The starting design is a nanobody, a single antibody domain of 115 residues, and it sits on two helical stretches of its target and the loops beside them. The target is a colicin immunity protein from an unclassified Pseudomonas, possibly one domain of a longer protein. Proteins of this family protect bacteria from colicins, the toxins that bacteria use against one another.

Target sequence: MKVENEIIKLEGAQLIDALCEIEYIMISLREMGRYYYQNVQSPPTDETHLEYALETTRFIDENLIFDRLNKVRAILSAPFNSELGDDDMDDIERAIETVKFWSKPGD
Starting design: QVQLVESGGGLVQAGGSLRLSCAASGFPVNRNDVYWYRQAPGKEREWVAAIRAYRGITEYADSVKGRFTISRDNAKNTVYLQMNSLKPEDTAVYYCYVNTLDEYWGQGTQVTVSA

The predicted pose of the binder on its target:
Amino acid sequence: MKVENEIIKLEGAQLIDALCEIEYIMISLREMGRYYYQNVQSPPTDETHLEYALETTRFIDENLIFDRLNKVRAILSAPFNSELGDDDMDDIERAIETVKFWSKPGD
Amino acid sequence: QVQLVESGGGLVQAGGSLRLSCAASGFPVNRNDVYWYRQAPGKEREWVAAIRAYRGITEYADSVKGRFTISRDNAKNTVYLQMNSLKPEDTAVYYCYVNTLDEYWGQGTQVTVSA
Repeated sequence: MKVENEIIKLEGAQLIDALCEIEYIMISLREMGRYYYQNVQSPPTDETHLEYALETTRFIDENLIFDRLNKVRAILSAPFNSELGDDDMDDIERAIETVKFWSKPGD
Repeated sequence: QVQLVESGGGLVQAGGSLRLSCAASGFPVNRNDVYWYRQAPGKEREWVAAIRAYRGITEYADSVKGRFTISRDNAKNTVYLQMNSLKPEDTAVYYCYVNTLDEYWGQGTQVTVSA
């Protein structure tokens, strides 16, 4: 890791903007889960599960969740020095190389 | 300031090849998803290919799978679209696109594939 990247300084206003995007996603997902599954007097039905799945998909698509996450990524990565090492990677790219993600069934 | 500049378009016969370049400035190209779009005359702009931030996972529209290859050169801060087995249907203006804090489009480069 480059010495400049060991301690990163961000403008507080930019950091707050990123935190607001994260909070919007977190609260929205939590509130949807509460609405569909936390009613102790009505155990979930197959219809409840389907409605929650459709609403979750609709939430992701209609509220630009990927664009919001792109904004967070842009804010957090901007202050990092981007000089490439001998492996043709900067410090962020090298660290992210091992991040696990969803694989389609059968992989 | 973020800028995207496409180049490498031209006239080519069907079955031929071209390589398009998208030179980026104002951001490191490996930190964002970079997309190629195209727009034929009288048609809506359509997505062609993407290379994802960091790991460089690639994705392609069905109409170009197996013929087009998107790649990235971090040292030159440039994304490429290698177009092989070109068809007249590939005739379009090709655009480079990123969505960072805002949306940015290049000015486009014309690709013309003659029968």

Numbering is sequential along each chain, not an antibody scheme. Every structure here, and every rise, fall or tie in binding, is a computed estimate and not a measurement.

All three binding loops (CDRs) of the nanobody touch the target. In CDR1, Arg31 reaches the backbone of target Ser77 and Phe80 and pairs with the acid Asp90, while Asp33 forms a salt bridge with target Arg73. Pro28 rests on Ser82, and Asn30 hydrogen-bonds to Asp90 and Glu93. In CDR2, Tyr54 lies against Ile92, Glu93 and Ile96, and Arg55 holds the backbone of Glu97 and Val99 and packs on Phe101. In CDR3, Asn99 hydrogen-bonds to Asp67 and Leu101 packs on Ala74 and Ile75. The framework residue Asn74 adds contacts to Leu84 and Glu93. Each variant below is compared with the current lead, the best design so far, which at first is this one.

The first variant is A53R, in CDR2. The predicted effect on binding is strongly detrimental, so the starting design remains the current lead. Ala53 only grazes target Arg73. The model cannot place Arg53 reliably, so its contacts are unknown; a long, positive side chain arriving near a positive target residue may be part of the problem.

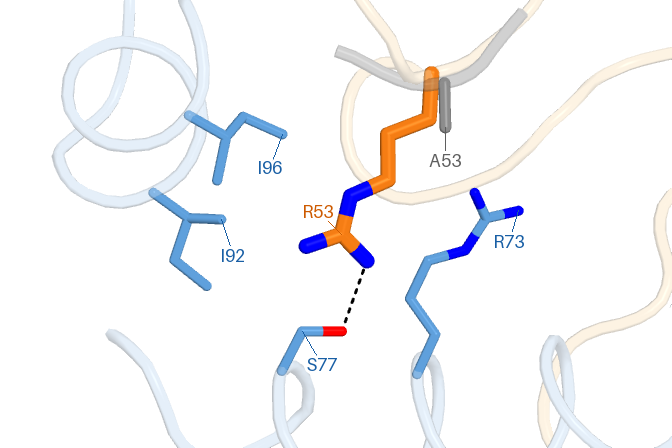
Close-up of A53R, with the old side chain in gray, the new one in orange and target residues Arg73, Ser77, Ile92 and Ile96 in blue. Dashes in these pictures mark polar contacts in a single prediction; the text counts only contacts that most of the models share.

The next variant changes the neighbouring residue, Y54L. It likely ranks below the current lead as a predicted binder, and the lead stays. Leu54 still packs on Ile92 and Ile96 and adds Arg73, but it gives up Glu93, and Leu101 loses Ala74. New contacts from Asn30, Arg31 and Asp33 do not make up for this in the prediction. Leucine is smaller than tyrosine and has no aromatic ring, which may be what costs it.

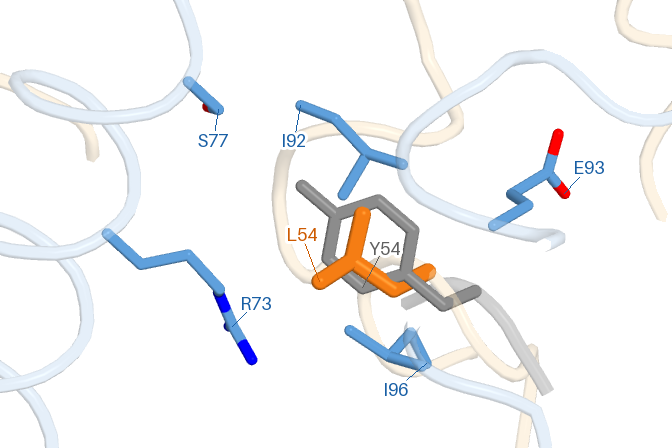
Close-up of Y54L beside target residues Arg73, Ser77, Ile92, Glu93 and Ile96.

Now both changes are made together, A53R and Y54L. The pair is annotated as affinity-enhancing, by prediction, and becomes the current lead. Arg53 now packs on Arg73 and Ile96 and hydrogen-bonds to Ser77, despite two positive charges sitting close together. Leu54 packs on Ile96, Glu97 and Phe101. Arg31 exchanges its packing on Ser77 and Phe80 for Ile92, and Arg55 shifts from Phe101 to Glu97. Since each change is unfavorable alone, the gain belongs to the combination; perhaps the smaller Leu54 leaves room for the long Arg53.

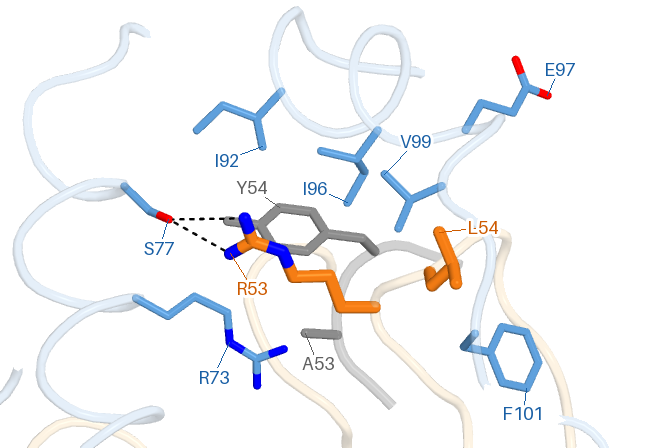
Close-up of A53R and Y54L among target residues Arg73, Ser77, Ile92, Ile96, Glu97, Val99 and Phe101.

The following variant carries D33L and L54R. Its predicted effect on binding is strongly detrimental, and the lead is unchanged. Neither new side chain is placed with confidence. Before the change, Asp33 pairs with Arg73 and Leu54 packs on Ile96, Glu97 and Phe101. Leucine has no charge to offer Arg73, a likely loss, though the two changes cannot be separated.

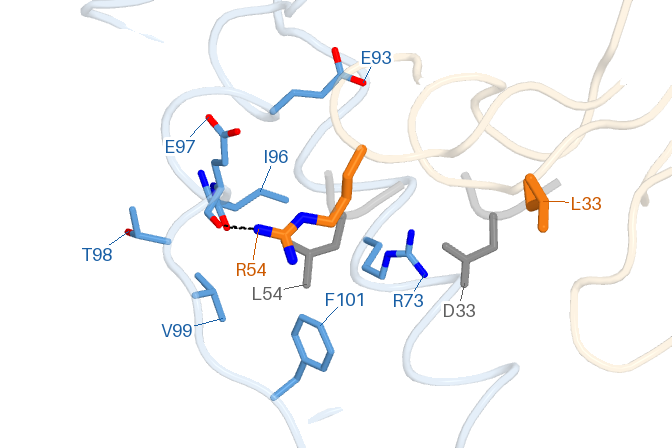
Close-up of D33L and L54R near target residues Arg73, Glu93, Ile96, Glu97, Thr98, Val99 and Phe101.

Three changes come next: R52M and I57M in CDR2, and T100Y in CDR3. With them the binder likely ranks above the current lead, on the model's estimate, and it takes over as lead. Residue 52 has no lasting contact with the target before or after, and Met57 packs on Phe101 just as Ile57 does. Thr100 only brushes Asn70, Lys71 and Ala74, whereas Tyr100 packs on Ala74. Arg31 also gains a hydrogen bond to the backbone of Asn81, and the backbone of Asn99 gains one to Asn70. The larger surface of tyrosine is a plausible contributor, but nothing here isolates it.

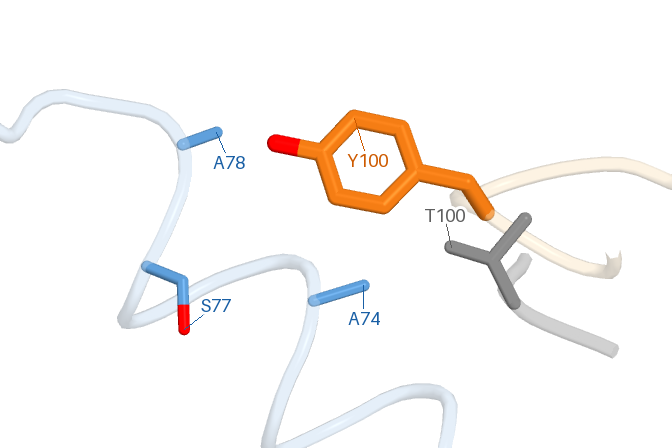
Close-up of T100Y against target residues Ala74, Ser77 and Ala78.

Another triple follows: R31K, L54V and R55V. The prediction marks it as strongly affinity-reducing, and the lead stays. None of the three new side chains is reliably positioned. In the lead, Arg31 bonds to the backbone of Ser77, Phe80 and Asn81, pairs with Asp90 and packs on Ile92; Leu54 packs on Ile96 and Phe101; Arg55 bonds to the backbone of Glu97 and packs on that residue. Valine at 55 cannot hydrogen-bond through its side chain, which probably hurts, but the blame stays shared.

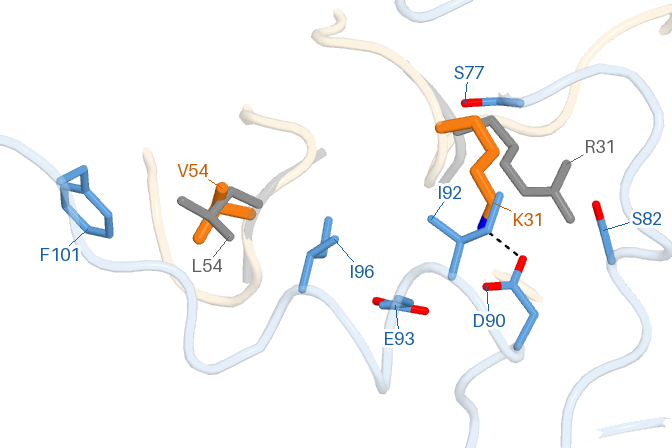
Close-up of R31K and L54V near target residues Ser77, Ser82, Asp90, Ile92, Glu93, Ile96 and Phe101.

A single change in CDR1 comes next, N32P. Its predicted effect on binding is favorable, and it becomes the current lead. Asn32 skims Asn70 and Arg73, and Pro32 skims only Arg73. Arg31 gains packing on Ser77 and loses its bond to the backbone of Asn81. These small shifts do not explain the improvement.

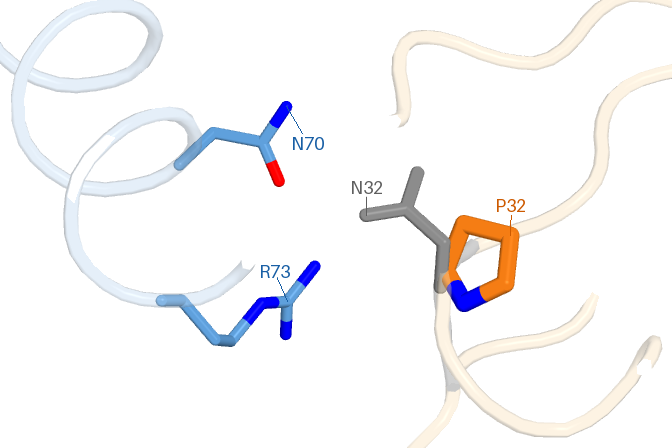
Close-up of N32P near target residues Asn70 and Arg73.

The next variant pairs P32I with Y100H. It likely ranks far below the current lead in predicted binding, and is not carried forward. Ile32 makes only glancing contact with Asn70 and Arg73, and His100 still packs on Ala74. Around them, Arg31 loses Ser77, Leu101 loses Ile75, and Asn99 trades its backbone bond to Asn70 for a bond to Asp67. Histidine is smaller and more polar than tyrosine, which may weaken this patch, though either change could be responsible.

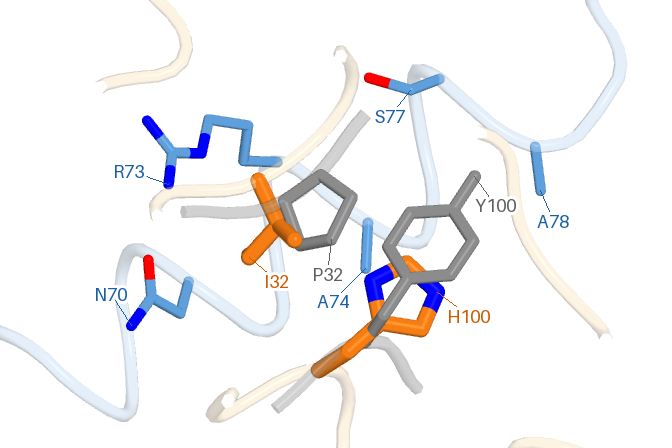
Close-up of P32I and Y100H with target residues Asn70, Arg73, Ala74, Ser77 and Ala78.

Two loops change at once in R55F with L101A. The annotation is strongly affinity-reducing, again a prediction, and the lead holds. Arg55 bonds to the backbone of Glu97 and Val99, and Leu101 packs on Ala74 and Ile75; the replacements have no dependable placement. Phenylalanine cannot make the hydrogen bonds of Arg55, and alanine offers less surface than leucine, so both may contribute.

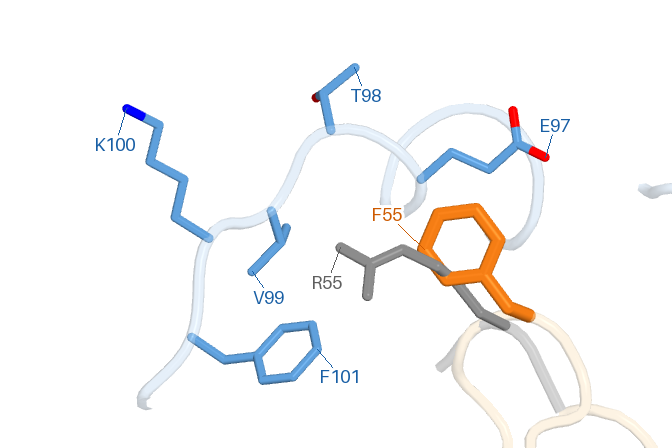
Close-up of R55F near target residues Glu97, Thr98, Val99, Lys100 and Phe101.

The next variant combines Y35I, R53M and R55Y. The predicted effect is strongly detrimental, and the lead remains. Tyr35 makes only light contact with Phe66, while Arg53 and Arg55 carry contacts to Ser77, Arg73, Ile96, Glu97 and Val99. The new side chains are not confidently located. Methionine cannot replace the hydrogen bond from Arg53 to Ser77, a possible factor among three changes.

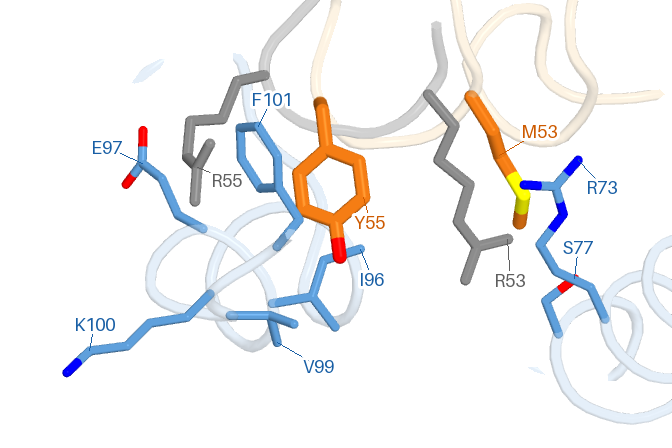
Close-up of R53M and R55Y near target residues Arg73, Ser77, Ile96, Glu97, Val99, Lys100 and Phe101.

R53A and N99I are tested together next. This binder likely ranks far below the current lead, by the model's reckoning, and is set aside. Ala53 keeps its packing on Arg73 but loses Ile96 and the bond to Ser77. Ile99 packs on Asp67 in place of the backbone bond to Asn70. Leu54 moves from Phe101 to Ile92, Arg55 gains contacts to Ile96 and Phe101, and Asn74 loses its bond to the backbone of Asp88. A greasy side chain against the charged Asp67 is a poor match, which may add to the loss at 53.

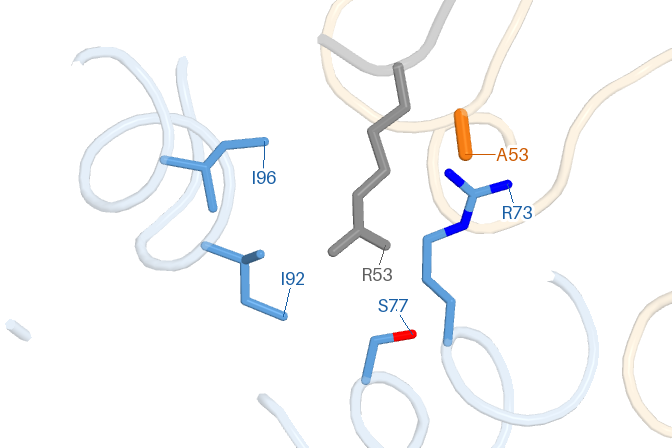
Close-up of R53A with target residues Arg73, Ser77, Ile92 and Ile96.

Then come R31H, R53H and N99D. The trio is annotated as strongly affinity-reducing in prediction, and the lead stays. His31 keeps Ser77 and a hydrogen bond to Asp90, but loses the backbone bonds to Ser77 and Phe80 and the packing on Ile92. His53 still packs on Arg73 and Ile96 without the bond to Ser77. Asp99 bonds to and packs on Asn70, yet it sits near Asp67, as does the binder's Glu103. Repulsion between these acids is one likely cost among several.

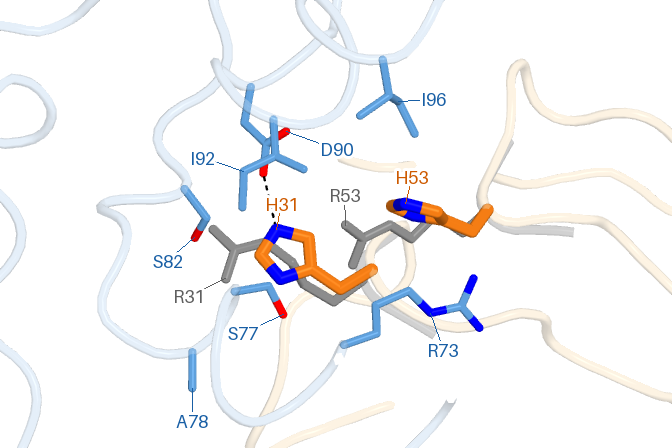
Close-up of R31H and R53H with target residues Arg73, Ser77, Ala78, Ser82, Asp90, Ile92 and Ile96.

R31P now changes that CDR1 position alone. The predicted effect on binding is strongly detrimental, and the lead is kept. Proline has no charge to pair with Asp90 and no side-chain hydrogen bond for the backbone of Ser77 and Phe80. The model gives it no trustworthy position, but losing those contacts is a reasonable explanation.

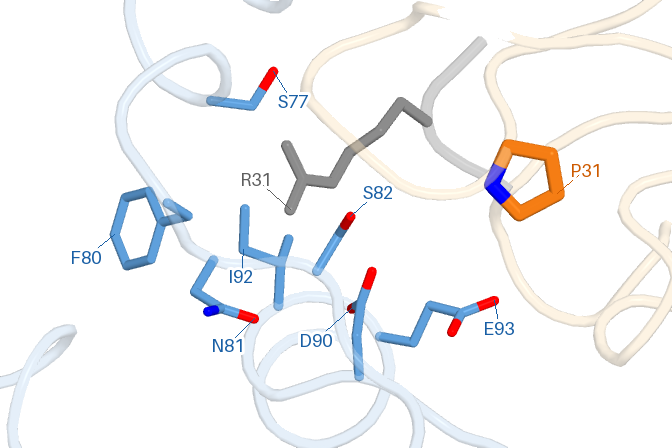
Close-up of R31P near target residues Ser77, Phe80, Asn81, Ser82, Asp90, Ile92 and Glu93.

Another single change is R55N. It likely ranks below the current lead as a predicted binder, by a clear but not extreme margin, so the lead stays. Asn55 still bonds to the backbone of Glu97 and packs on that residue, but the bond to the backbone of Val99 is gone. The shorter side chain probably cannot span both.

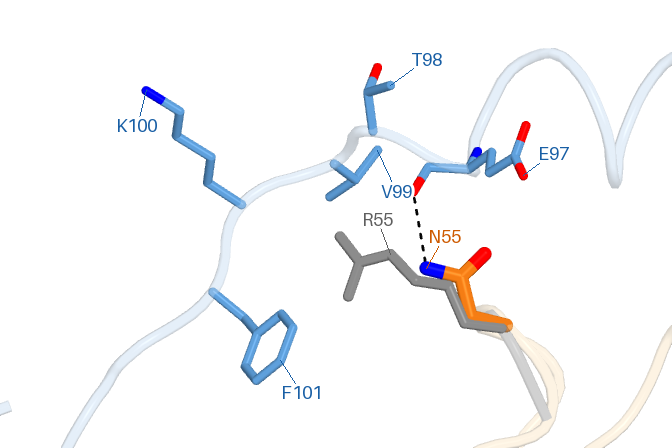
Close-up of R55N near target residues Glu97, Thr98, Val99, Lys100 and Phe101.

The next triple is N30R, L54I and R55S. Its annotation is strongly affinity-reducing, as a prediction, and it is not kept. Arg30 gives up the bond to Glu93 but forms a salt bridge with Asp90 and bonds to the backbone of Ser82. Meanwhile Ile54 merely skims Ile96, and Ser55 merely skims Glu97. The new charge pair seems not to repay what the smaller, neutral Ser55 and the poorly packed Ile54 give up.

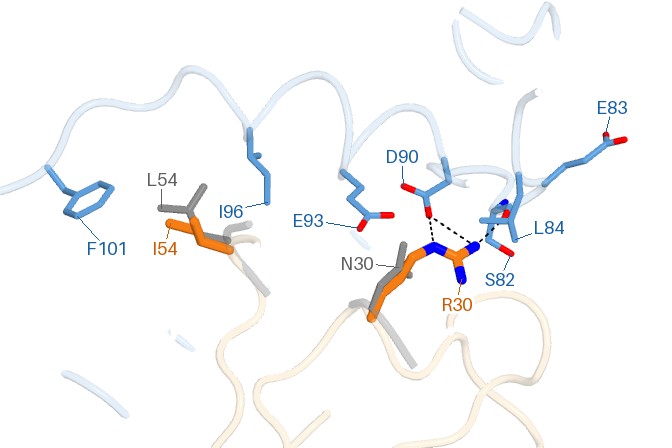
Close-up of N30R and L54I near target residues Ser82, Glu83, Leu84, Asp90, Glu93, Ile96 and Phe101.

P32N, R53A and Y100E follow. The predicted effect is strongly detrimental, and the lead is unchanged. None of the new side chains can be placed with any certainty. Alanine is too short to replace the reach of Arg53, and glutamate lacks the aromatic surface that Tyr100 lays on Ala74; how the loss divides is unknown.

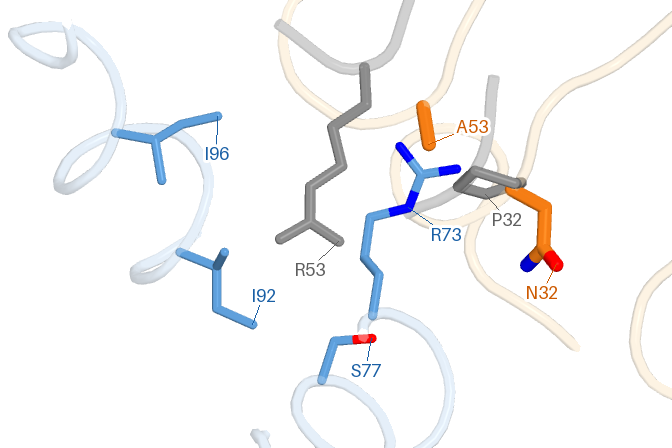
Close-up of P32N and R53A near target residues Arg73, Ser77, Ile92 and Ile96.

Next are Y35W, R53N and Y100K. The variant likely ranks far below the current lead in predicted binding, and the lead stays. The model leaves all three side chains unresolved. Asparagine is shorter than arginine and lysine is not aromatic, so contacts to Ile96 and Ala74 may suffer, but no single change can be blamed.

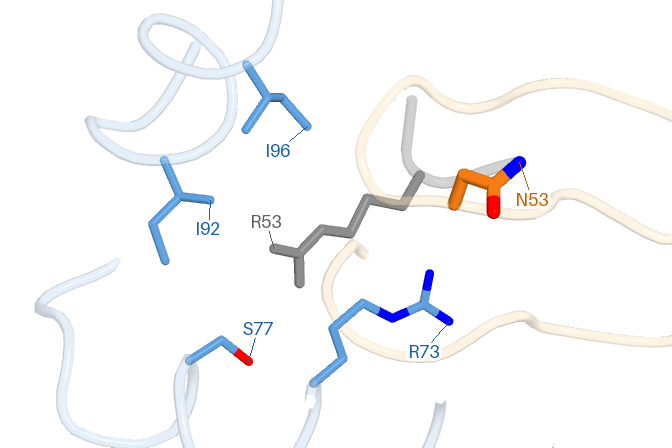
Close-up of R53N near target residues Arg73, Ser77, Ile92 and Ile96.

The last variant joins P32L and N99D. It is annotated as strongly affinity-reducing, by prediction, and is not adopted. Leu32 finds no lasting contact. Asp99 keeps the backbone bond to Asn70 but brings a second negative charge close to Asp67, a likely penalty. Arg31 gains contacts to Phe80, Asn81 and Ser82 and loses its packing on Ser77, with no net benefit predicted.

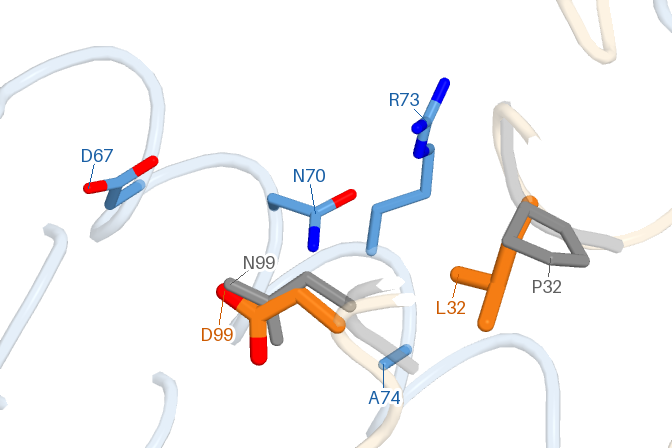
Close-up of P32L and N99D near target residues Asp67, Asn70, Arg73 and Ala74.

The overall best is therefore the lead established by N32P, which also carries R52M, A53R, Y54L, I57M and T100Y. It is predicted to bind far better than the starting design.

Final design: QVQLVESGGGLVQAGGSLRLSCAASGFPVNRPDVYWYRQAPGKEREWVAAIMRLRGMTEYADSVKGRFTISRDNAKNTVYLQMNSLKPEDTAVYYCYVNYLDEYWGQGTQVTVSA

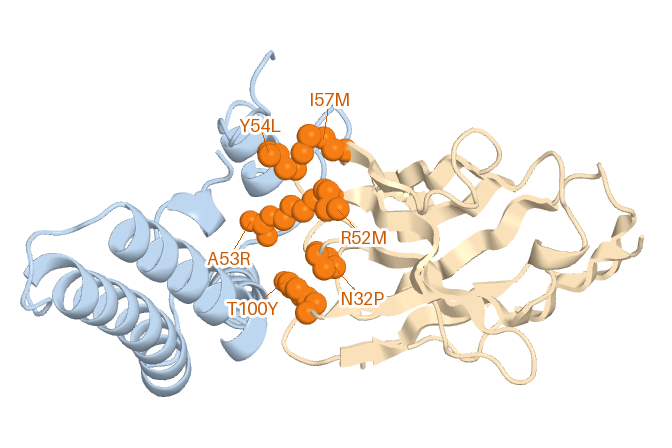
The whole final complex, with the target in pale blue, the binder in pale orange and the side chains that differ from the start as orange spheres.

What this target wants, as far as the predictions show, is a binder that meets both its charges and its greasy patches. The clearest position is 31, where arginine pairs with Asp90 and holds the backbone of Ser77 and Phe80: proline alone is strongly unfavorable, and lysine and histidine appear only in losing combinations. Position 55 also favors arginine, for the backbone of Glu97 and Val99. Asparagine alone is worse there, and valine, phenylalanine, tyrosine and serine all fall in losing groups.

Positions 53 and 54 need to be designed together. Arginine at 53 is favored only with leucine at 54, and the reverse also holds. Once the pair is in place, every variant that alters either one loses, though always alongside other changes. At 33, an acid suits Arg73, with leucine failing only as part of a pair.

In CDR3, the predictions favor a large aromatic residue at 100 and leucine at 101, both over Ala74, but neither is tested alone. Asparagine at 99 is the safer choice: aspartate near Asp67 appears in two losing variants and isoleucine in one, each time with company. Proline at 32 is favored over asparagine for reasons the contacts do not reveal, and the methionines at 52 and 57 have no separate evidence.

The predictions advise against removing the arginines at 31 and 55, adding negative charge near Asp67, or trusting one new salt bridge to offset lost contacts elsewhere.